Nanobody design against an Actinomycetes DUF448 protein

The target was a DUF448 domain-containing protein from an Actinomycetes bacterium. The site combined its last helix and C-terminal tail with neighboring strands, loops and a short helical turn.

Target sequence: MRTCIGCREREESPGLLRVALEGDRIVPDIHRRIPGRGAWIHVRAACEQAATRKRAWGRALRQQGSPDASAVQEFLSARV

Starting nanobody (VHH) sequence: QVQLVESGGGLVQTGDSLRLSCAASGRTDNIVKMGWFRQAPGKERELVAAIEEIGEIPYYADFAKGRFTISRDNAKNMLYLRMSSLKPEDTAVYYCAAKEFRVTRRSYKVKHYWGQGTQVTVSS

The two are predicted to dock like this:
Amino acid sequence: MRTCIGCREREESPGLLRVALEGDRIVPDIHRRIPGRGAWIHVRAACEQAATRKRAWGRALRQQGSPDASAVQEFLSARV
Amino acid sequence: QVQLVESGGGLVQTGDSLRLSCAASGRTDNIVKMGWFRQAPGKERELVAAIEEIGEIPYYADFAKGRFTISRDNAKNMLYLRMSSLKPEDTAVYYCAAKEFRVTRRSYKVKHYWGQGTQVTVSS
Repeated sequence: MRTCIGCREREESPGLLRVALEGDRIVPDIHRRIPGRGAWIHVRAACEQAATRKRAWGRALRQQGSPDASAVQEFLSARV
Repeated sequence: QVQLVESGGGLVQTGDSLRLSCAASGRTDNIVKMGWFRQAPGKERELVAAIEEIGEIPYYADFAKGRFTISRDNAKNMLYLRMSSLKPEDTAVYYCAAKEFRVTRRSYKVKHYWGQGTQVTVSS
């Protein structure tokens, strides 16, 4: 069980995307291979928007400022 | 590369149901979303429904809500669209689509794959 950093609800980890830091950017860890601290989020726009509004990304990953989340935002984009 | 092959289209009557299938093959481990689009003659291609791989959360266009159901069988690499209460305005070529997402050293790459489509014709 993991907590979604957007909506703060608990979910079994197969239902959540793991994200992690690579350098100064936050990336989707689709295959759960990136070492270090991660965060977990539902793959839906509302949860991404909530996490960004709350600046939860940096806090959860222990990085100062607002790390580059563009890869995660594209991953969660509604576009197919 | 990813290949998508649709099947299950055909000629049906108003009110009928139909199930479309899409077989995905190739390097599918980075596919993160799949969906169905349709295109009627003279119109732009439009989203019908999509589903995320993680969490399997579906999304539907307004015209599809309550009539169509998207589903995914990850073990078989299959995507389905069950269409019920079909109307003549649902006549179109239906396309399976997939979004590939890969993280690179400096950025990310997104690639979209399309099948060749399957014709659905709904007679009055």

All structures and effects on binding described here were computed, and none was tested by experiment. Residues are numbered sequentially along each chain, without an antibody numbering scheme. Each round applied mutations to the template, meaning the best binder up to that point.

Round 1 introduced P58T, K99V and T104L. In CDR3, K99 had formed a salt bridge with target E74, hydrogen-bonded to the target backbone and touched target V80. T104 had made a backbone hydrogen bond to target R25, and P58 had no steady partner. The calculation favored the variant, which became the template. V99 gave up the polar contacts but stayed against target V80, and L104 kept the backbone bond. A compact nonpolar residue may have suited the tail better than lysine, though no mutation was tested alone.

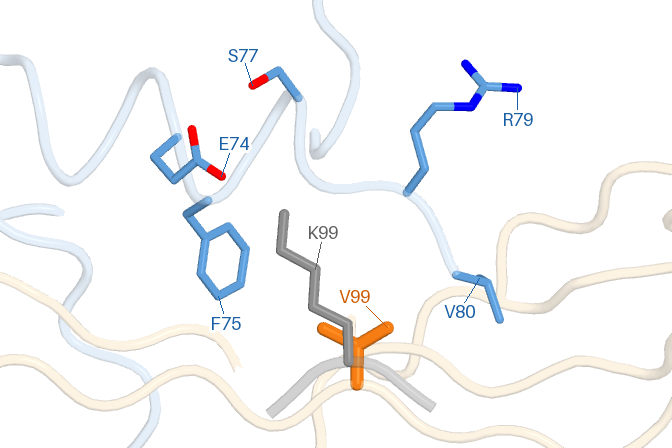
K99V beside target E74, R79 and V80, with the old side chain gray, the new one orange and target residues blue. Throughout, dashed lines are the polar contacts of just the one model drawn; the text goes by what most predictions agree on, which may be fewer bonds.

Round 2 tried I57R, V99K and V103I. I57 in CDR2 had grazed target V43 and R44, V99 had met target V80, and V103 had rested on target V27 and P28. This set was disfavored and dropped. I103 kept the same partners and K99 regained its salt bridge, while R57 sat close to target R44. Charge repulsion there, or the cost of stripping water from K99, could have been responsible.

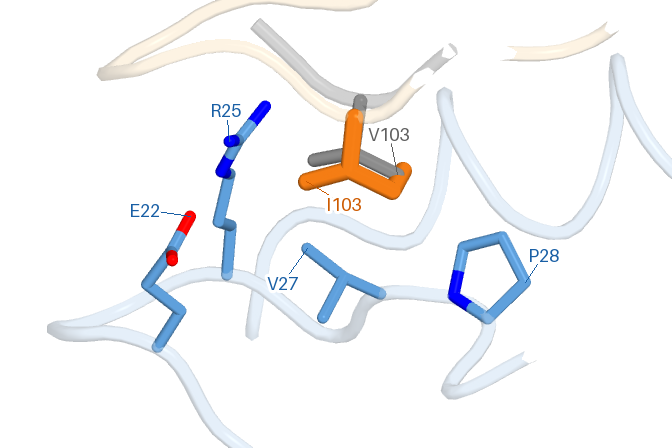
V103I next to target V27 and P28.

Round 3 paired G35R in CDR1 with V110A in CDR3. G35 had lightly touched target V80, and V110 had leaned on target E74. The calculation strongly disfavored the pair, so the template stood. A110 had no steady contact, and binder K33 and F37 both lost target V80. The bulky arginine may have crowded the space that held the tail.

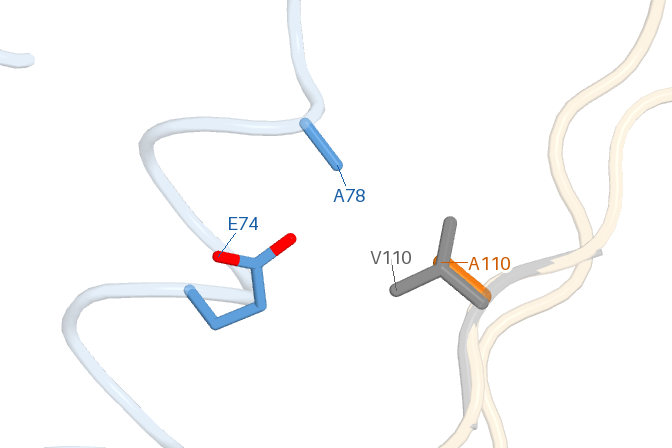
V110A near target E74 and A78.

Round 4 combined V32D and I54N. V32 in CDR1 had sat against target F75, and I54 in CDR2 against target L16, L17 and V43. The variant was strongly disfavored and discarded. It could not be placed reliably on the target, so its contacts were unknown. Charged and polar groups were probably poor partners for these hydrophobic patches.

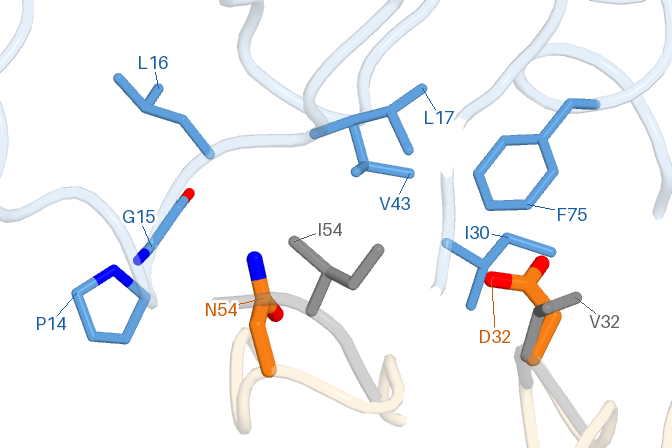
V32D and I54N laid onto the template's pose, near target L16, L17, V43 and F75.

Round 5 made V32G, G55S and I57M. V32 had contacted target F75, while G55 had brushed target P14 and G15, and I57 target V43 and R44. Strongly disfavored by the calculation, these mutations were left behind. G32 and S55 made only glancing contacts, M57 made no steady one, and binder N30 lost its hydrogen bond to target H31. Removing the side chain at 32 may have loosened CDR1.

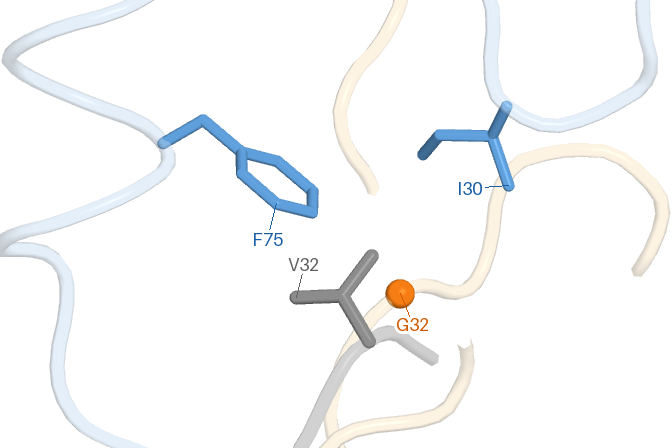
V32G beside target I30 and F75.

Round 6 tested V32I and S107G. V32 had lain against target F75, and S107 in CDR3 had made a backbone hydrogen bond to target R25. The pair was favored and carried forward. Both contacts persisted, and binder K33 gained a hydrogen bond to the backbone of target L76. Isoleucine may have filled the space more completely, or glycine may have eased the turn of the loop.

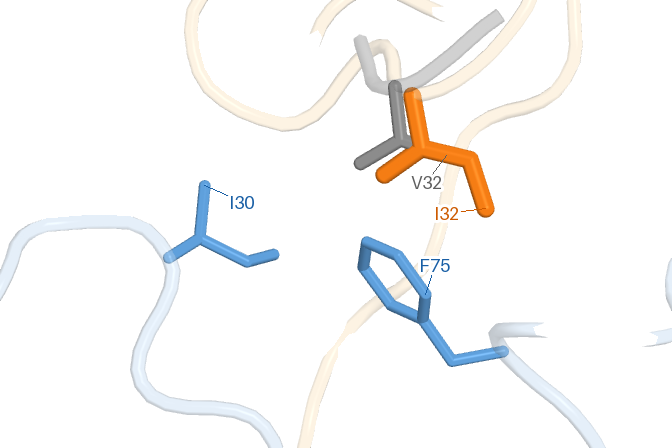
V32I beside target I30 and F75.

Round 7 brought in F101K and G107Y. The F101 ring in CDR3 had nestled among target P28, A71, E74 and F75, and G107 had held the backbone bond to target R25. The calculation disfavored this by a wide margin, and the template was kept. No dependable pose emerged. Lysine was probably a poor substitute for a ring in largely nonpolar surroundings, although tyrosine at 107 could also have interfered.

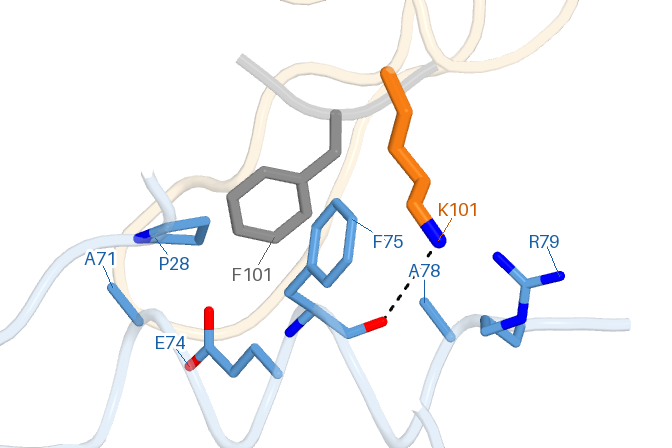
F101K among target P28, A71, E74 and F75.

Round 8 comprised D29L, A98Y and F101Q. D29 had skimmed target H31, A98 had skimmed target V80, and F101 had bridged target P28 and the last helix. The set was strongly disfavored and not adopted. The binder's placement was again uncertain. With round 7, this suggested a need for a large hydrophobic residue at 101, though both tests included other mutations.

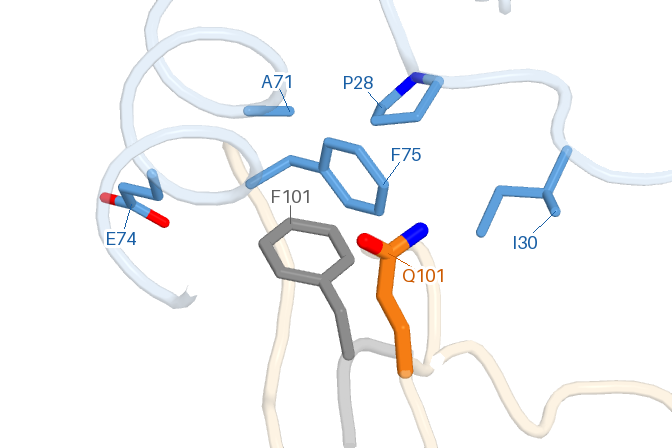
F101Q among target P28, A71, E74 and F75.

Round 9 tried M34I and I54V. M34 had only just reached target V80, whereas I54 had covered target G15, L16, L17 and V43. The calculation disfavored the pair, leaving the template unchanged. I34 remained marginal, V54 exchanged target G15 for F75, and binder K33 lost its bond to target L76. Binder G55 and Y108 gained contacts, however, so the interface offered no clear explanation.

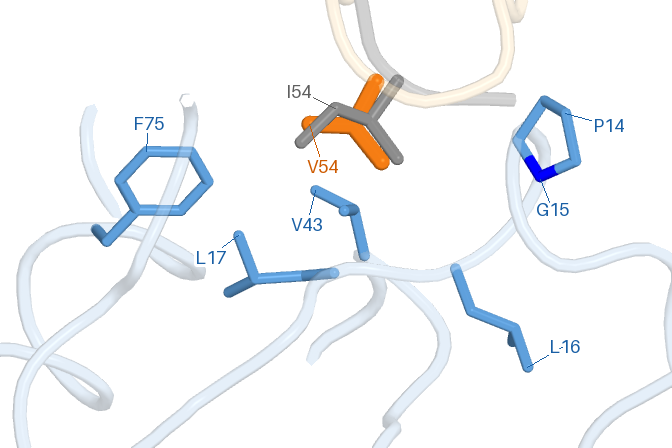
I54V against target G15, L16, L17, V43 and F75.

Round 10 introduced I32V, V103Q and Y108K. I32 had touched target F75, V103 target V27 and P28, and Y108 target A71 and E74. This combination was heavily disfavored and set aside. V32 and Q103 kept those partners, and K108 formed a salt bridge with target E74. However, binder F101 lost target A71 and E74, and L104 lost its bond to target R25. The charge pair apparently could not make up for poorer CDR3 packing.

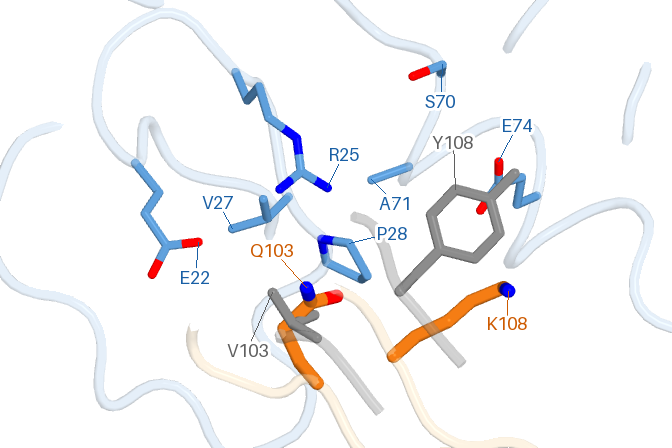
V103Q and Y108K near target V27, P28, A71 and E74.

Round 11 combined K33Q, E52T and V110I. K33 had hydrogen-bonded to the backbone of target L76 and A78, E52 had rested on target V43, and V110 on target E74. The calculation favored the result, making it the new template. Q33 bonded to the backbone of target A78 and V80 and lay against R79 and V80. T52 kept target V43, now joined by binder I57, while I110 only grazed target E74. Binder A97 and H112 also gained contact with target V80. Removing charges beside nonpolar target residues may have helped, but the individual effects were not separated.

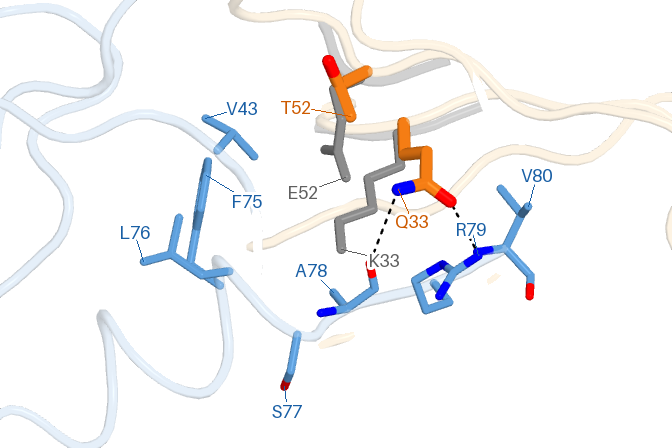
K33Q and E52T with target V43, A78, R79 and V80.

Round 12 made I54K, Y59S and G107F. I54 had occupied the patch around target L16 and L17, Y59 had brushed target V43 and R79, and G107 had bonded to target R25. The variant was strongly disfavored, and the template stayed. The binder shifted, leaving K54 near the similarly charged target R32 and F107 without the backbone bond. A charge facing the hydrophobic patch, or bulk at 107, plausibly displaced it.

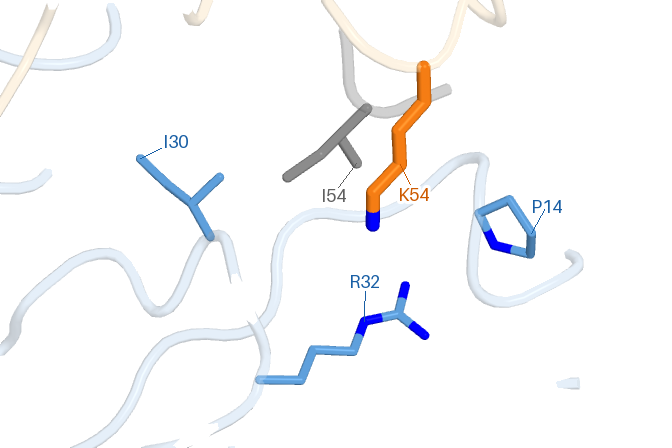
I54K near target P14, I30 and R32, with the old binder laid onto the new pose.

Round 13 tested Q33V, Y59D and I110K. Q33 had hydrogen-bonded to the target's tail, while Y59 had lightly met target V43 and R79, and I110 target E74. The calculation strongly disfavored the set, and it was dropped. D59 and K110 formed salt bridges with target R79 and E74, respectively, but V33 kept only its contact with target V80. Binder I54 lost target L17 and I57 lost target V43, so lost packing may have outweighed the added charge pairs.

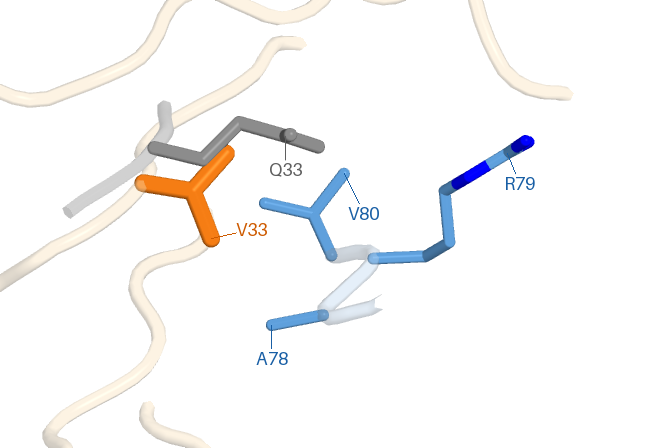
Q33V beside target A78, R79 and V80.

Round 14 applied I32L, M34L and L104G. I32 had pressed on target F75, M34 had grazed target V80, and L104 had made a backbone bond to target R25. These mutations were strongly disfavored and not retained. All those contacts survived and L32 also reached target A78, but binder Q33 lost its bond to that residue, and binder I57 and A97 lost their packing. Altered CDR1 shape or a looser CDR3 may have contributed, though the contacts did not readily explain so large a drop.

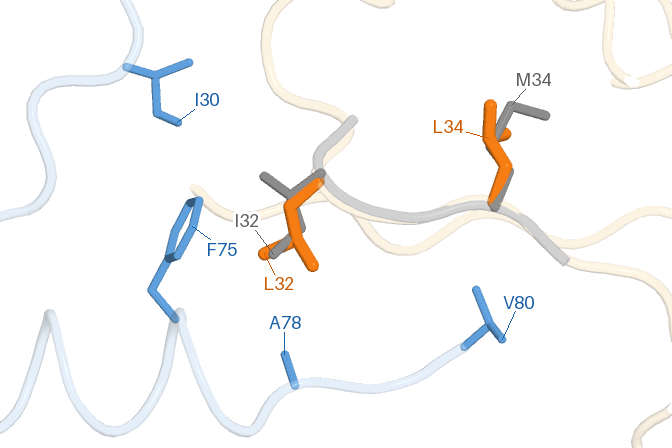
I32L and M34L near target F75, A78 and V80.

Round 15 tried Q33A, T58P and K109R. Q33 had engaged target A78, R79 and V80, while T58 and K109 had no steady partners. The calculation neither favored nor disfavored the variant appreciably, so the template remained. A33 made only faint contact with target V80, and P58 and R109 made no steady contact. The glutamine's hydrogen bonds therefore seemed dispensable, unless the other mutations compensated.

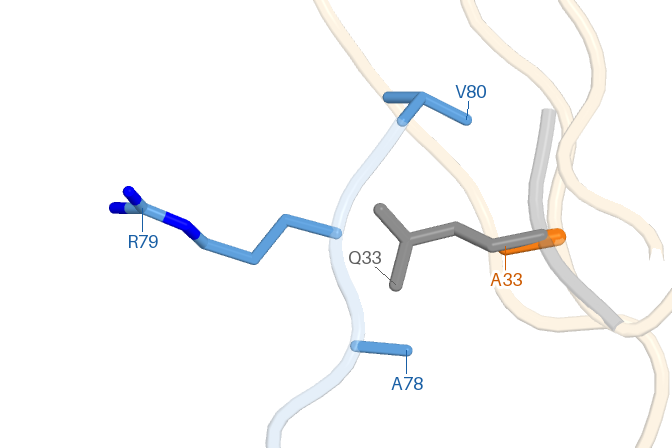
Q33A beside target A78, R79 and V80.

Round 16 introduced I32R, I57V and G107R. I32 had contacted target F75, I57 target V43, and G107 target R25. The set was disfavored by a large margin and discarded. R32 hydrogen-bonded to the backbone of target F75, L76 and A78, but V57 lost contact, R107 lost the backbone bond, and binder N30 lost its bond to target H31. The long, charged arginines probably disturbed both loops.

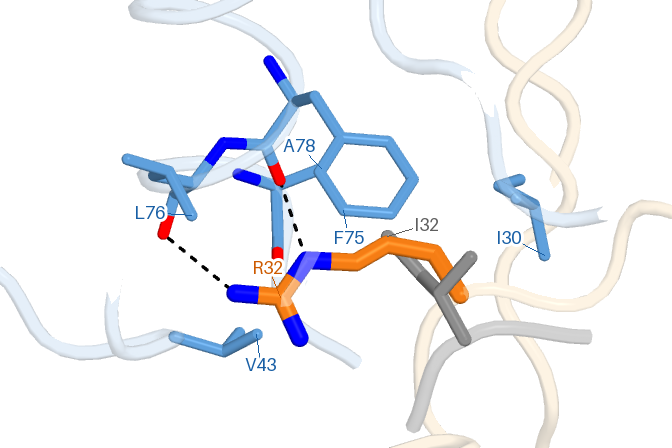
I32R near target F75, L76 and A78.

Round 17 paired D29P and N30Q in CDR1. D29 had leaned on target H31, and N30 had hydrogen-bonded to it. The calculation disfavored the pair, and the template was kept. Both new residues merely brushed that histidine. Proline may have reshaped the loop, or the longer amide may have missed the hydrogen-bond geometry.

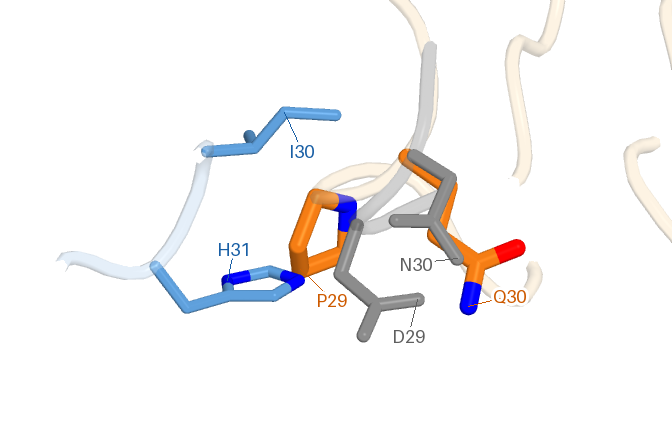
D29P and N30Q beside target I30 and H31.

The best design was the template from round 11, which the calculation strongly favored over the start and modeled with a confident interface. It carried V32I, K33Q, E52T, P58T, K99V, T104L, S107G and V110I.

Final sequence: QVQLVESGGGLVQTGDSLRLSCAASGRTDNIIQMGWFRQAPGKERELVAAITEIGEITYYADFAKGRFTISRDNAKNMLYLRMSSLKPEDTAVYYCAAVEFRVLRRGYKIKHYWGQGTQVTVSS

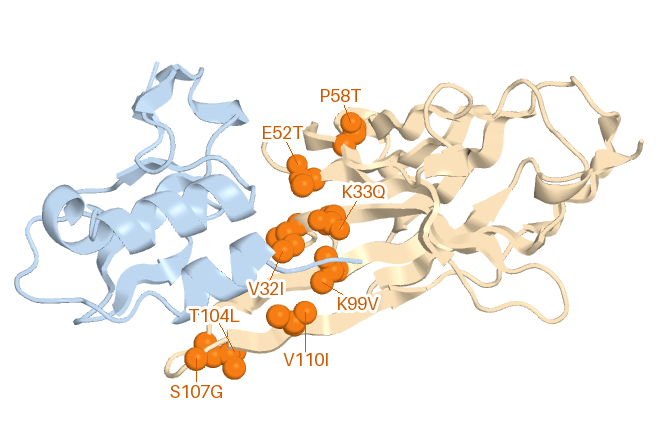
The final complex, with the target pale blue, the binder pale orange and side chains that differ from the start as orange spheres.

Overall, the predictions favored a binder built on well-fitted hydrophobic side chains: phenylalanine at 101 between target P28 and the last helix, isoleucine at 54 on target L16, L17 and V43, and isoleucine at 32 on target F75. Binder V103 and Y108 extended this surface, T52 and I57 met target V43, and F37, A97, V99 and H112 surrounded target V80. Position 33 accepted glutamine or alanine. The favored designs also kept binder N30 bonded to target H31, along with backbone bonds from 104, 105 and a small residue at 107 to target R25.

Because mutations always came in groups, preferences at single positions remained inferences. The predictions argued against charged or polar residues at 32, 54 and 101, bulk at 35 and 107, and positive charge near target R44. Even leucine at 32 and valine at 54 appeared only in disfavored variants, as did every added salt bridge to target E74 or R79.